Designing a minibinder for phosphopantetheine adenylyltransferase

The target is bacterial phosphopantetheine adenylyltransferase: MSKIGVFPGSFDPFTKGHEAVVRKSLGLFDKIIIAVGINSSKNYMFELEKRFEHINELFKNDDQVEVQSFQKLTVEFCKEVGASHIVRGLRDSKDFQYEKSIAHMNFDISGIDTVFFLTEQKYSAINSSIIREIHRNNGSIEPFVTKPHLLV

The starting binder is: EEEVSVEIEEDPEKGEIYAILELRRKDENGNEEVLRLKYKVPASELKKLFPSILFDAYMEVYDSFGDVDIAFYAEDLIRALQ

In silico complex, binder last:
């Protein structure tokens, strides 16, 4: 059986930090599905189509990488696509105890385990809210986002 | 400064419920940021699926804000929904 990992998120936008996590994960999985979550109550800055096209362009030469959207619980999506693991980036060790507890509970009910990749320190301060604030104020997000022109 | 609330919205026609989680915080300029998340589950499965709802909600909060204090508020959500 192929080993499939799911990397879930809203990716509004997909950042260099996210990109690094996906590339690290390629050594452990036969396929990585970048799963773009859709939440009906969430306001997104970038259109779903643009976020999807952006990610596809970044990984167009990576046959291990697939991009899908989903509108269900992550563990339900994992079961649908035959994935055994959720892939997460870990930016700060102070959050790990809580993430570990939630991952344990999630595994106990679903059988879907979680793999954490340490993010590089240069990306540890990147979060989507800060990037969206910069973009809203007409600042450049190129330091944090590869090929950001594809998002508009 | 951060406020977290949970609301349950029912759809009796489909036998489904929506868990609606809302996080409010203020940026450095005093502007309010709101993250609102909606999760649909069968009414009979809310308690069983709650850890997976927390997993998804925590990921959204962590990815969006990157703040450890938000993880503390997620524990308050556990208590409120039990």
């Amino acid at each position: 059986m192929s080993k499939i990992g799911v990397f879930p998120g809203s990716f509004d936008p997909f950042t260099k930090g996210h990109e690094a996590v996906v590339r690290k994960s390629l050594g452990l999985f036969d396929k990585i599905i970048i799963a773009v979550g859709i939440n009906s109550s969430k306001n997104y800055m970038f259109e779903l189509e643009k976020r999807f096209e952006h990610i596809n362009e970044l990984f167009k030469n990576d046959d291990q990488v697939e991009v899908q959207s989903f509108q269900k619980l992550t563990v339900e999506f994992c079961k649908e696509v035959g994935a055994s693991h959720i892939v997460r980036g870990l930016r700060d060790s102070k959050d790990f105890q809580y993430e570990k507890s939630i991952a344990h509970m999630n595994f106990d009910i679903s059988g879907i385990d979680t793999v954490f990749f340490l993010t590089e320190q240069k990306y540890s301060a990147i979060n989507s809210s800060i990037i969206r604030e910069i973009h809203r104020n007409n600042g450049s997000i190129e330091p944090f986002v590869t090929k950001p022109h594809l998002l508009v | 400064e951060e406020e977290v609330s949970v609301e349950i919205e029912e759809d009796p026609e489909k036998g489904e419920i929506y868990a609606i989680l809302e996080l409010r915080r203020k940026d450095e300029n005093g502007n309010e940021e709101v993250l609102r998340l909606k999760y649909k589950v069968p009414a009979s499965e809310l308690k069983k699926l709650f850890p997976s709802i927390l997993f998804d909600a925590y990921m959204e909060v962590y990815d969006s804000f990157g703040d450890v204090d938000i993880a503390f508020y997620a524990e308050d959500l556990i208590r409120a929904l039990q």

All structures and binding outcomes here are computed estimates, and none has been measured.

How would you classify R25→Y in the binder's second strand plus I78→A in its second helix: enhancing, neutral or detrimental to affinity?

Result: Predicted to be detrimental. Neither position holds a steady target contact before or after, so the contacts leave this unexplained. The starting binder remains the template, the best design so far, on which each round builds.

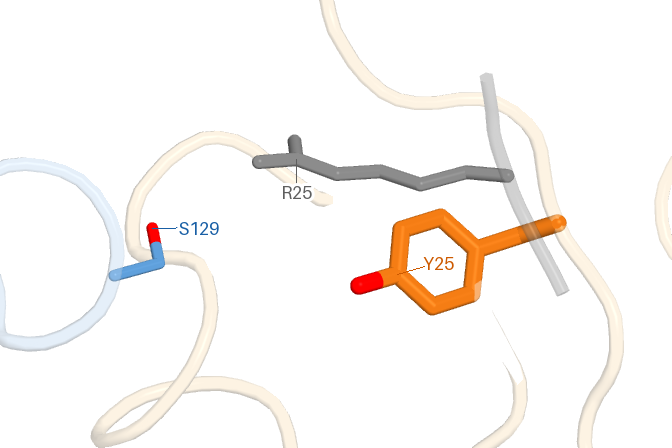
R25→Y near target S129, with the old side chain gray, the new one orange and the target blue. Only one of the repeated predictions is pictured each time, with dashes for its possible hydrogen bonds; a bond that most other predictions lack is treated as absent in the text.

Do M59→F, E60→D and S64→Y, all in the first helix, hurt or help binding?

Result: They are predicted to help. Where methionine touched target P8 and R88, F59 rests against R88, E99, I102 and F116, while Y64 settles onto target R132. The shorter D60 gives up bonds to target S10 and K42. Added aromatic packing may outweigh that loss, but the pose shifts and no substitution can take sole credit. All three enter the template.

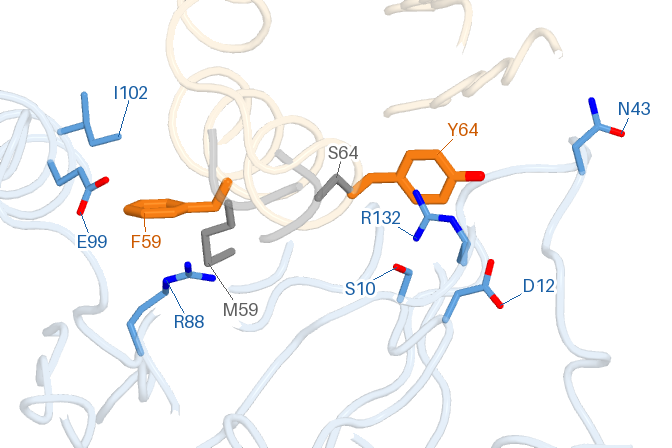
M59→F and S64→Y among target residues including R88, E99, I102 and R132.

What do you predict for complex formation when that helix takes Y64→Q?

Result: It is predicted to be disfavoured. Glutamine keeps the backbone hydrogen bond to target R132 but loses the packing, and binder E33 loses its salt bridges to target R132 and R136. The ring probably helps organize this patch.

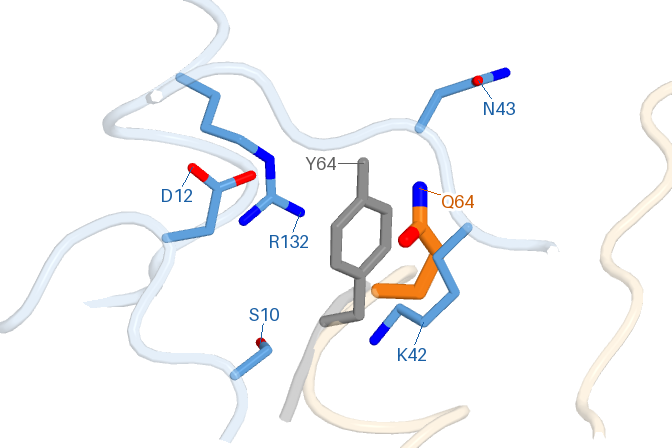
Y64→Q near target K42, N43 and R132.

Consider F72→W in the second helix. Does it raise, lower or preserve binding?

Result: It raises predicted binding. Curiously, tryptophan loses phenylalanine's contacts with target D95 and Y98. The benefit may be indirect, since binder Y58 now reaches target S93 and D95, and binder D56 meets target L73. W72 is carried forward.

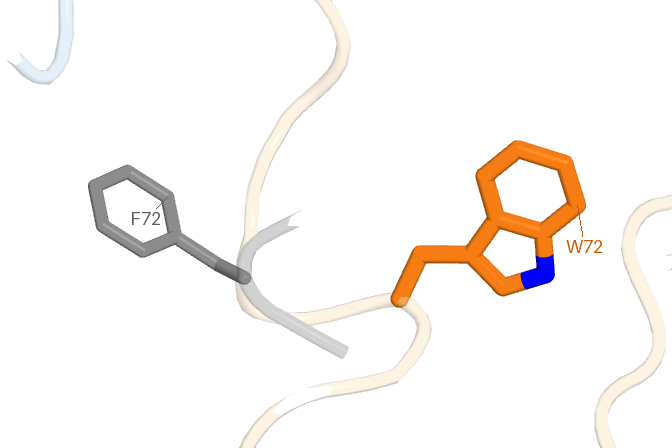
F72→W, with the old binder laid onto the new pose.

Does pairing S52→G with Y62→N in the first helix improve binding?

Result: No, predicted binding is far worse. Glycine drops the hydrogen bond to target N106, and asparagine only grazes target R91, which tyrosine both leaned on and hydrogen-bonded. Glycine may also loosen the helix, though the effects cannot be separated.

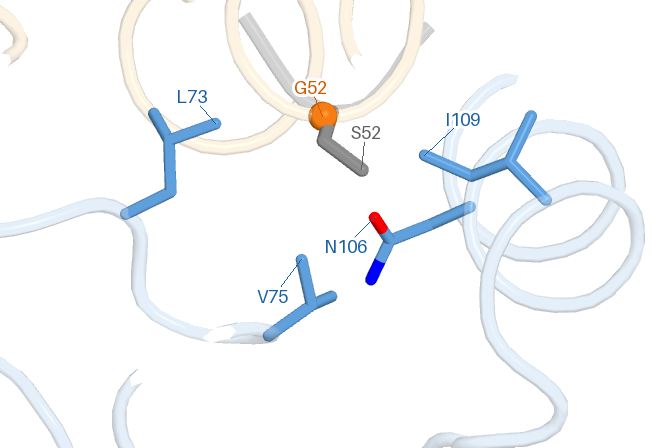
S52→G beside target L73, V75, N106 and I109.

Is L49→P in the first helix, with D69→E in the second, enhancing, neutral or detrimental?

Result: Strongly detrimental to modelled affinity. Leucine's hydrophobic contact with target L73 disappears, and binder P51 leaves target M105 and I109. Proline, lacking a backbone NH, may distort the helix here. E69 escapes the like charge of target D95, but any relief is insufficient.

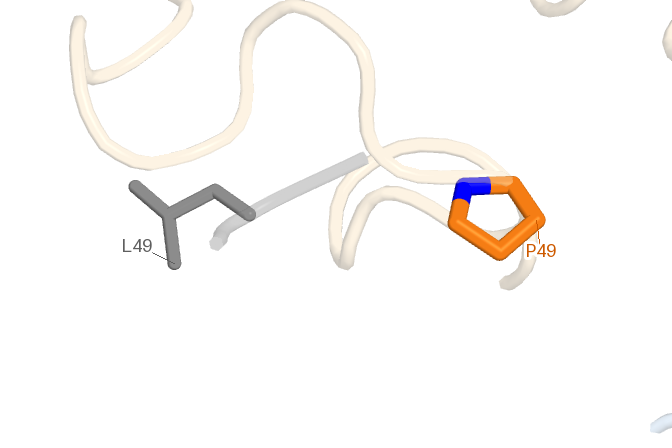
L49→P, with the old binder superimposed on the new pose.

Would you say S52→Q and F65→L, both in the first helix, hurt or help?

Result: They hurt predicted binding badly. Glutamine trades the hydrogen bond to target N106 for contact with V75, and L65 gains a backbone hydrogen bond to target S129. Binder V41 and Y58 come away from target L73 and Y98, respectively, perhaps because glutamine is too bulky for its niche.

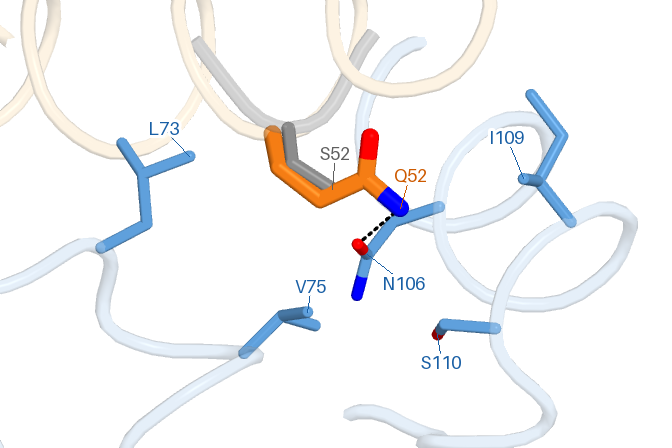
S52→Q among target L73, V75, N106, I109 and S110.

How will Y62→H, in the first helix, affect complex formation?

Result: It is predicted to leave it about the same. Histidine loses tyrosine's hold on target R91, while binder D69 gains a salt bridge to target K94. Either the R91 contact is dispensable or the new bridge compensates. The template keeps Y62.

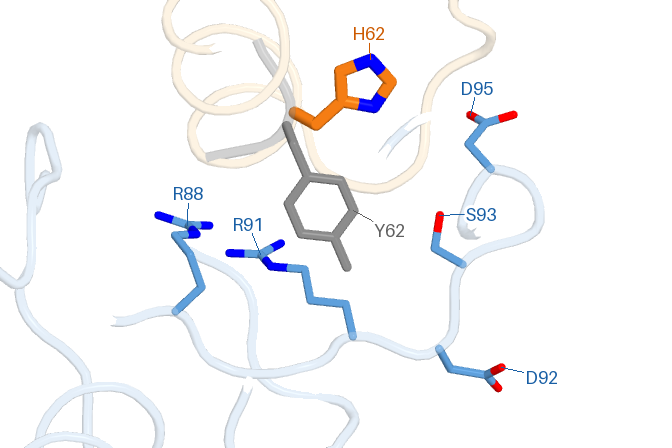
Y62→H near target R88, R91 and D95.

Take the neighbouring substitution D63→E. Does it raise, lower or preserve binding?

Result: It preserves predicted binding. Both acids form a salt bridge with target R88, and the longer glutamate adds a hydrogen bond to target H18 without clear benefit. Charge seems to matter more than reach, and D63 stays.

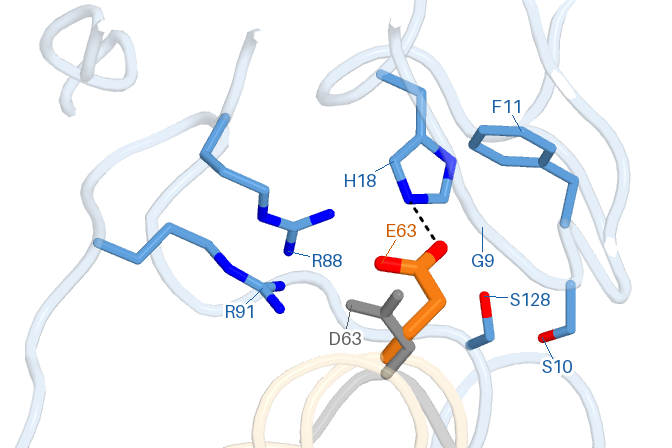
D63→E near target S10, H18, R88 and R91.

Does S52→A in the first helix, with V68→S in the second, improve binding?

Result: Yes, it is predicted to. Alanine sits lightly among target L73, V75, N106 and I109, so serine's hydrogen bond to N106 appears unnecessary. A small, helix-friendly side chain may suit this niche. Meanwhile, the S68 hydroxyl offers target D95 a hydrogen bond that valine's side chain cannot. Either could drive the gain, and both join the template.

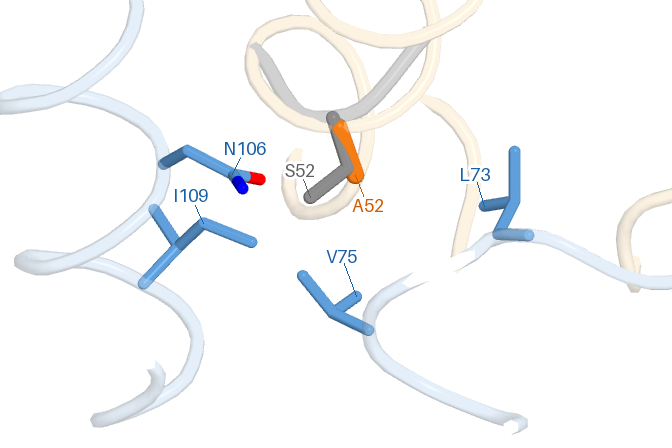
S52→A beside target L73, V75, N106 and I109.

How would you classify R25→N and N31→D in the strands, plus F65→S in the first helix: enhancing, neutral or detrimental?

Result: Predicted to be strongly detrimental. Position 25 loses its hydrogen bond to target S129, and binder positions 27 and 31 both let go of target R136. Position 65 only skims the target either way, so disruption along the strands is a plausible cause.

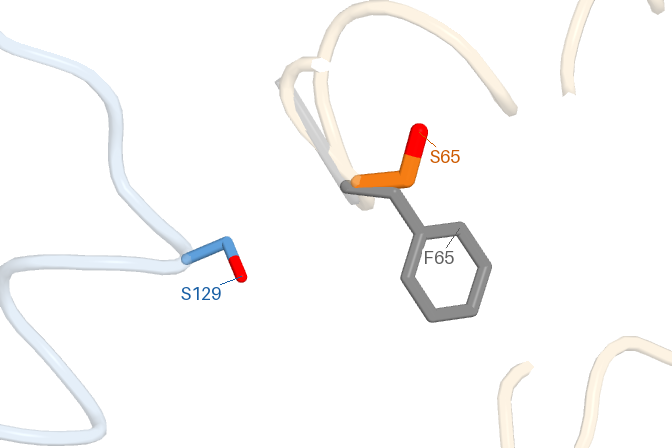
F65→S near target S129.

Does E75→Q, in the second helix, hurt or help binding?

Result: It hurts computed binding, although glutamine keeps both the hydrogen bond and the packing with target Y98. Elsewhere, binder D69 loses its salt bridge to target K94, and binder L54 leaves target I102, suggesting that removing the charge acts indirectly.

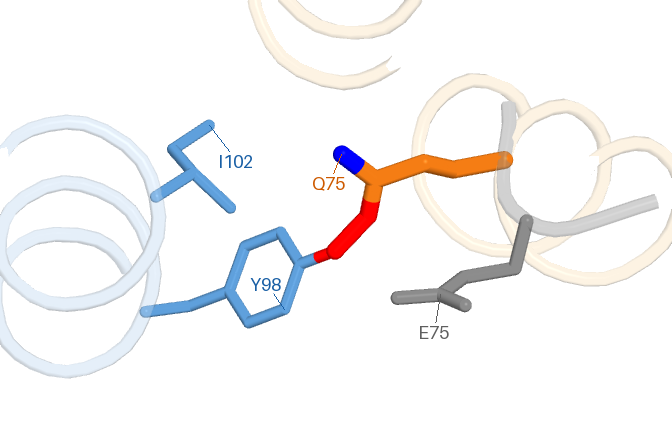
E75→Q beside target Y98 and I102.

What happens to complex formation with D27→N in the second strand, plus F59→M and Y62→K in the first helix?

Result: It is predicted to be strongly disfavoured. N27 loses the salt bridge to target R136, and methionine gives up the ring's contacts with target E99, I102 and F116. Lysine pairs with target D95 and E99 but lies close to R88 and R91, whose positive charges probably repel it.

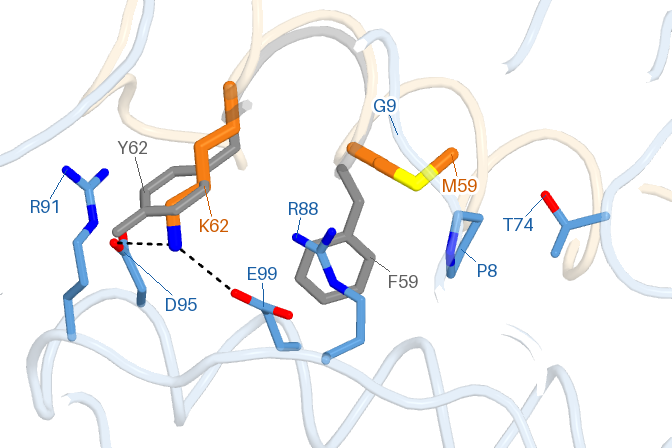
F59→M and Y62→K near target P8, R88, R91, D95 and E99.

Consider V34→M in the third strand. Is binding raised, lowered or preserved?

Result: Preserved, according to the prediction. Valine's packing against target N43 goes, but the backbone hydrogen bond survives, which may explain the tolerance. The template retains V34.

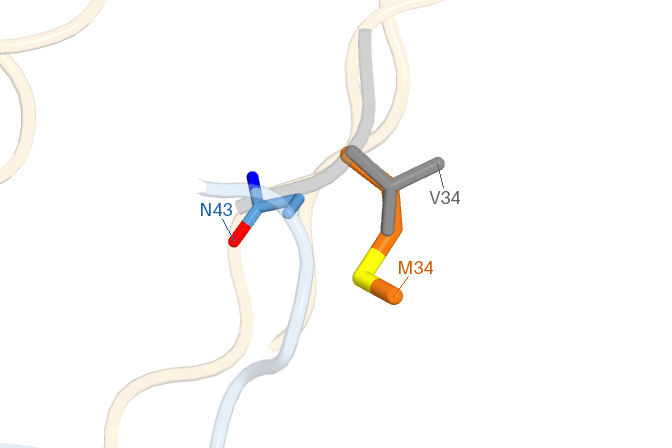
V34→M beside target N43.

Does D27→N in the second strand, with A52→G and F59→E in the first helix, improve binding?

Result: No, predicted binding is far worse. No reliable bound arrangement emerges, so there are no new contacts to read. An acid replacing the ring beside target E99, I102 and F116 could bring repulsion and a buried charge, but the other substitutions may contribute.

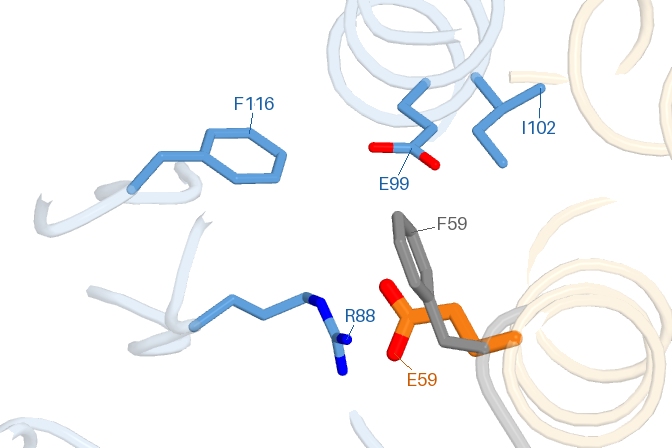
F59→E, laid onto the earlier design's pose, with target R88, E99, I102 and F116.

Are the strand substitutions R25→N and E33→A together enhancing, neutral or detrimental?

Result: Strongly detrimental to predicted affinity. Both positions lose hydrogen bonds to target S129, and alanine cannot replace glutamate's salt bridges to target R132 and R136. This polar network seems to anchor the strands.

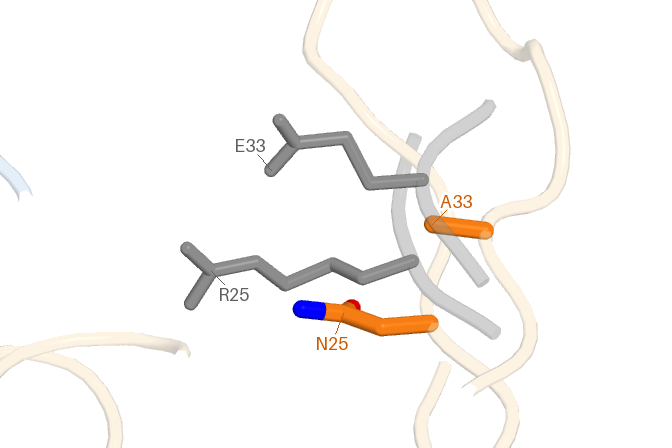
E33→A and R25→N, with the old binder laid onto the new pose.

Do D27→N and N31→R in the strands, with D63→E in the first helix, hurt or help?

Result: They are predicted to hurt. N27 and R31 both bond to target E133, but the salt bridge from position 27 to target R136 is gone, and R31 puts a positive charge beside that arginine. Since D63→E alone is neutral on an earlier template, the strand substitutions are the likelier cause.

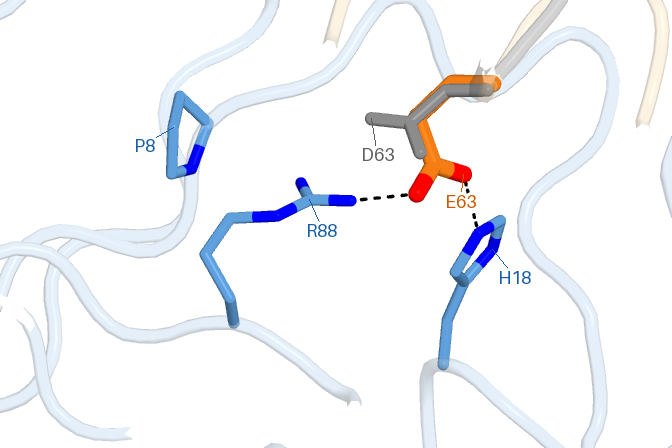
D63→E with target P8, H18 and R88.

What do you expect F59→Y, in the first helix, to do to complex formation?

Result: It is predicted to be disfavoured. Tyrosine gains a hydrogen bond to target E99 but loses contact with target F116, and binder Y58 loses its own bond to E99. The added hydroxyl may compete with its neighbour while spoiling the ring's fit.

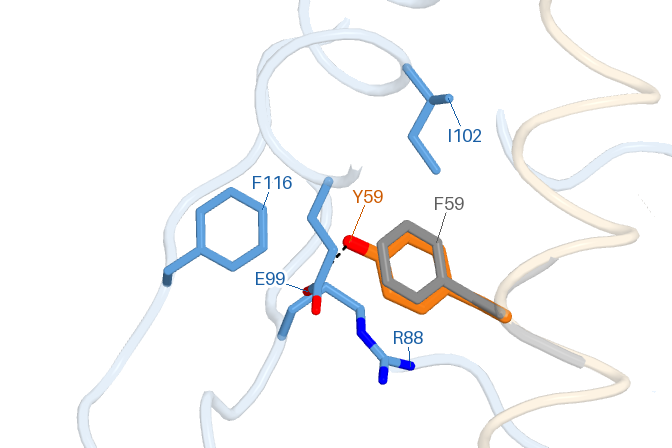
F59→Y among target R88, E99, I102 and F116.

The best design overall carries S52→A, M59→F, E60→D, S64→Y, V68→S and F72→W. It has a confidently modelled interface and is predicted to bind far better than the starting binder.

Its sequence is: EEEVSVEIEEDPEKGEIYAILELRRKDENGNEEVLRLKYKVPASELKKLFPAILFDAYFDVYDYFGDSDIAWYAEDLIRALQ

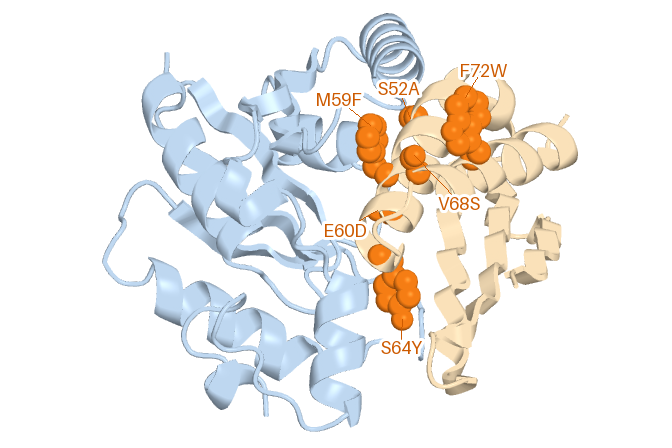
The final complex, with the target pale blue, the binder pale orange and side chains that differ from the start as orange spheres.

The predictions favour a binder whose first helix carries a hydrophobic face, with L49 and I53 against target L73, and F55, Y58 and F59 around target I102. Phenylalanine fares best of the residues tried at 59, and tyrosine at 64, where it covers target R132. Either acid at 63 pairs with target R88, position 62 accepts tyrosine or histidine, and 52 appears to suit a small side chain such as alanine.

Around that face, the predictions favour polar partners: binder R25 for target S129, the binder acids D27 and E33 for the target's R132 and R136 patch, and binder S68, W72 and E75 for target D95 and Y98. They argue against tyrosine at 59 and glutamine at 64 or 75. Less certainly, because these substitutions come in combinations, they also disfavour proline at 49, glycine or glutamine at 52, an acid at 59, removing the strand charges at 25, 27 or 33, and placing positive side chains beside the target's arginines.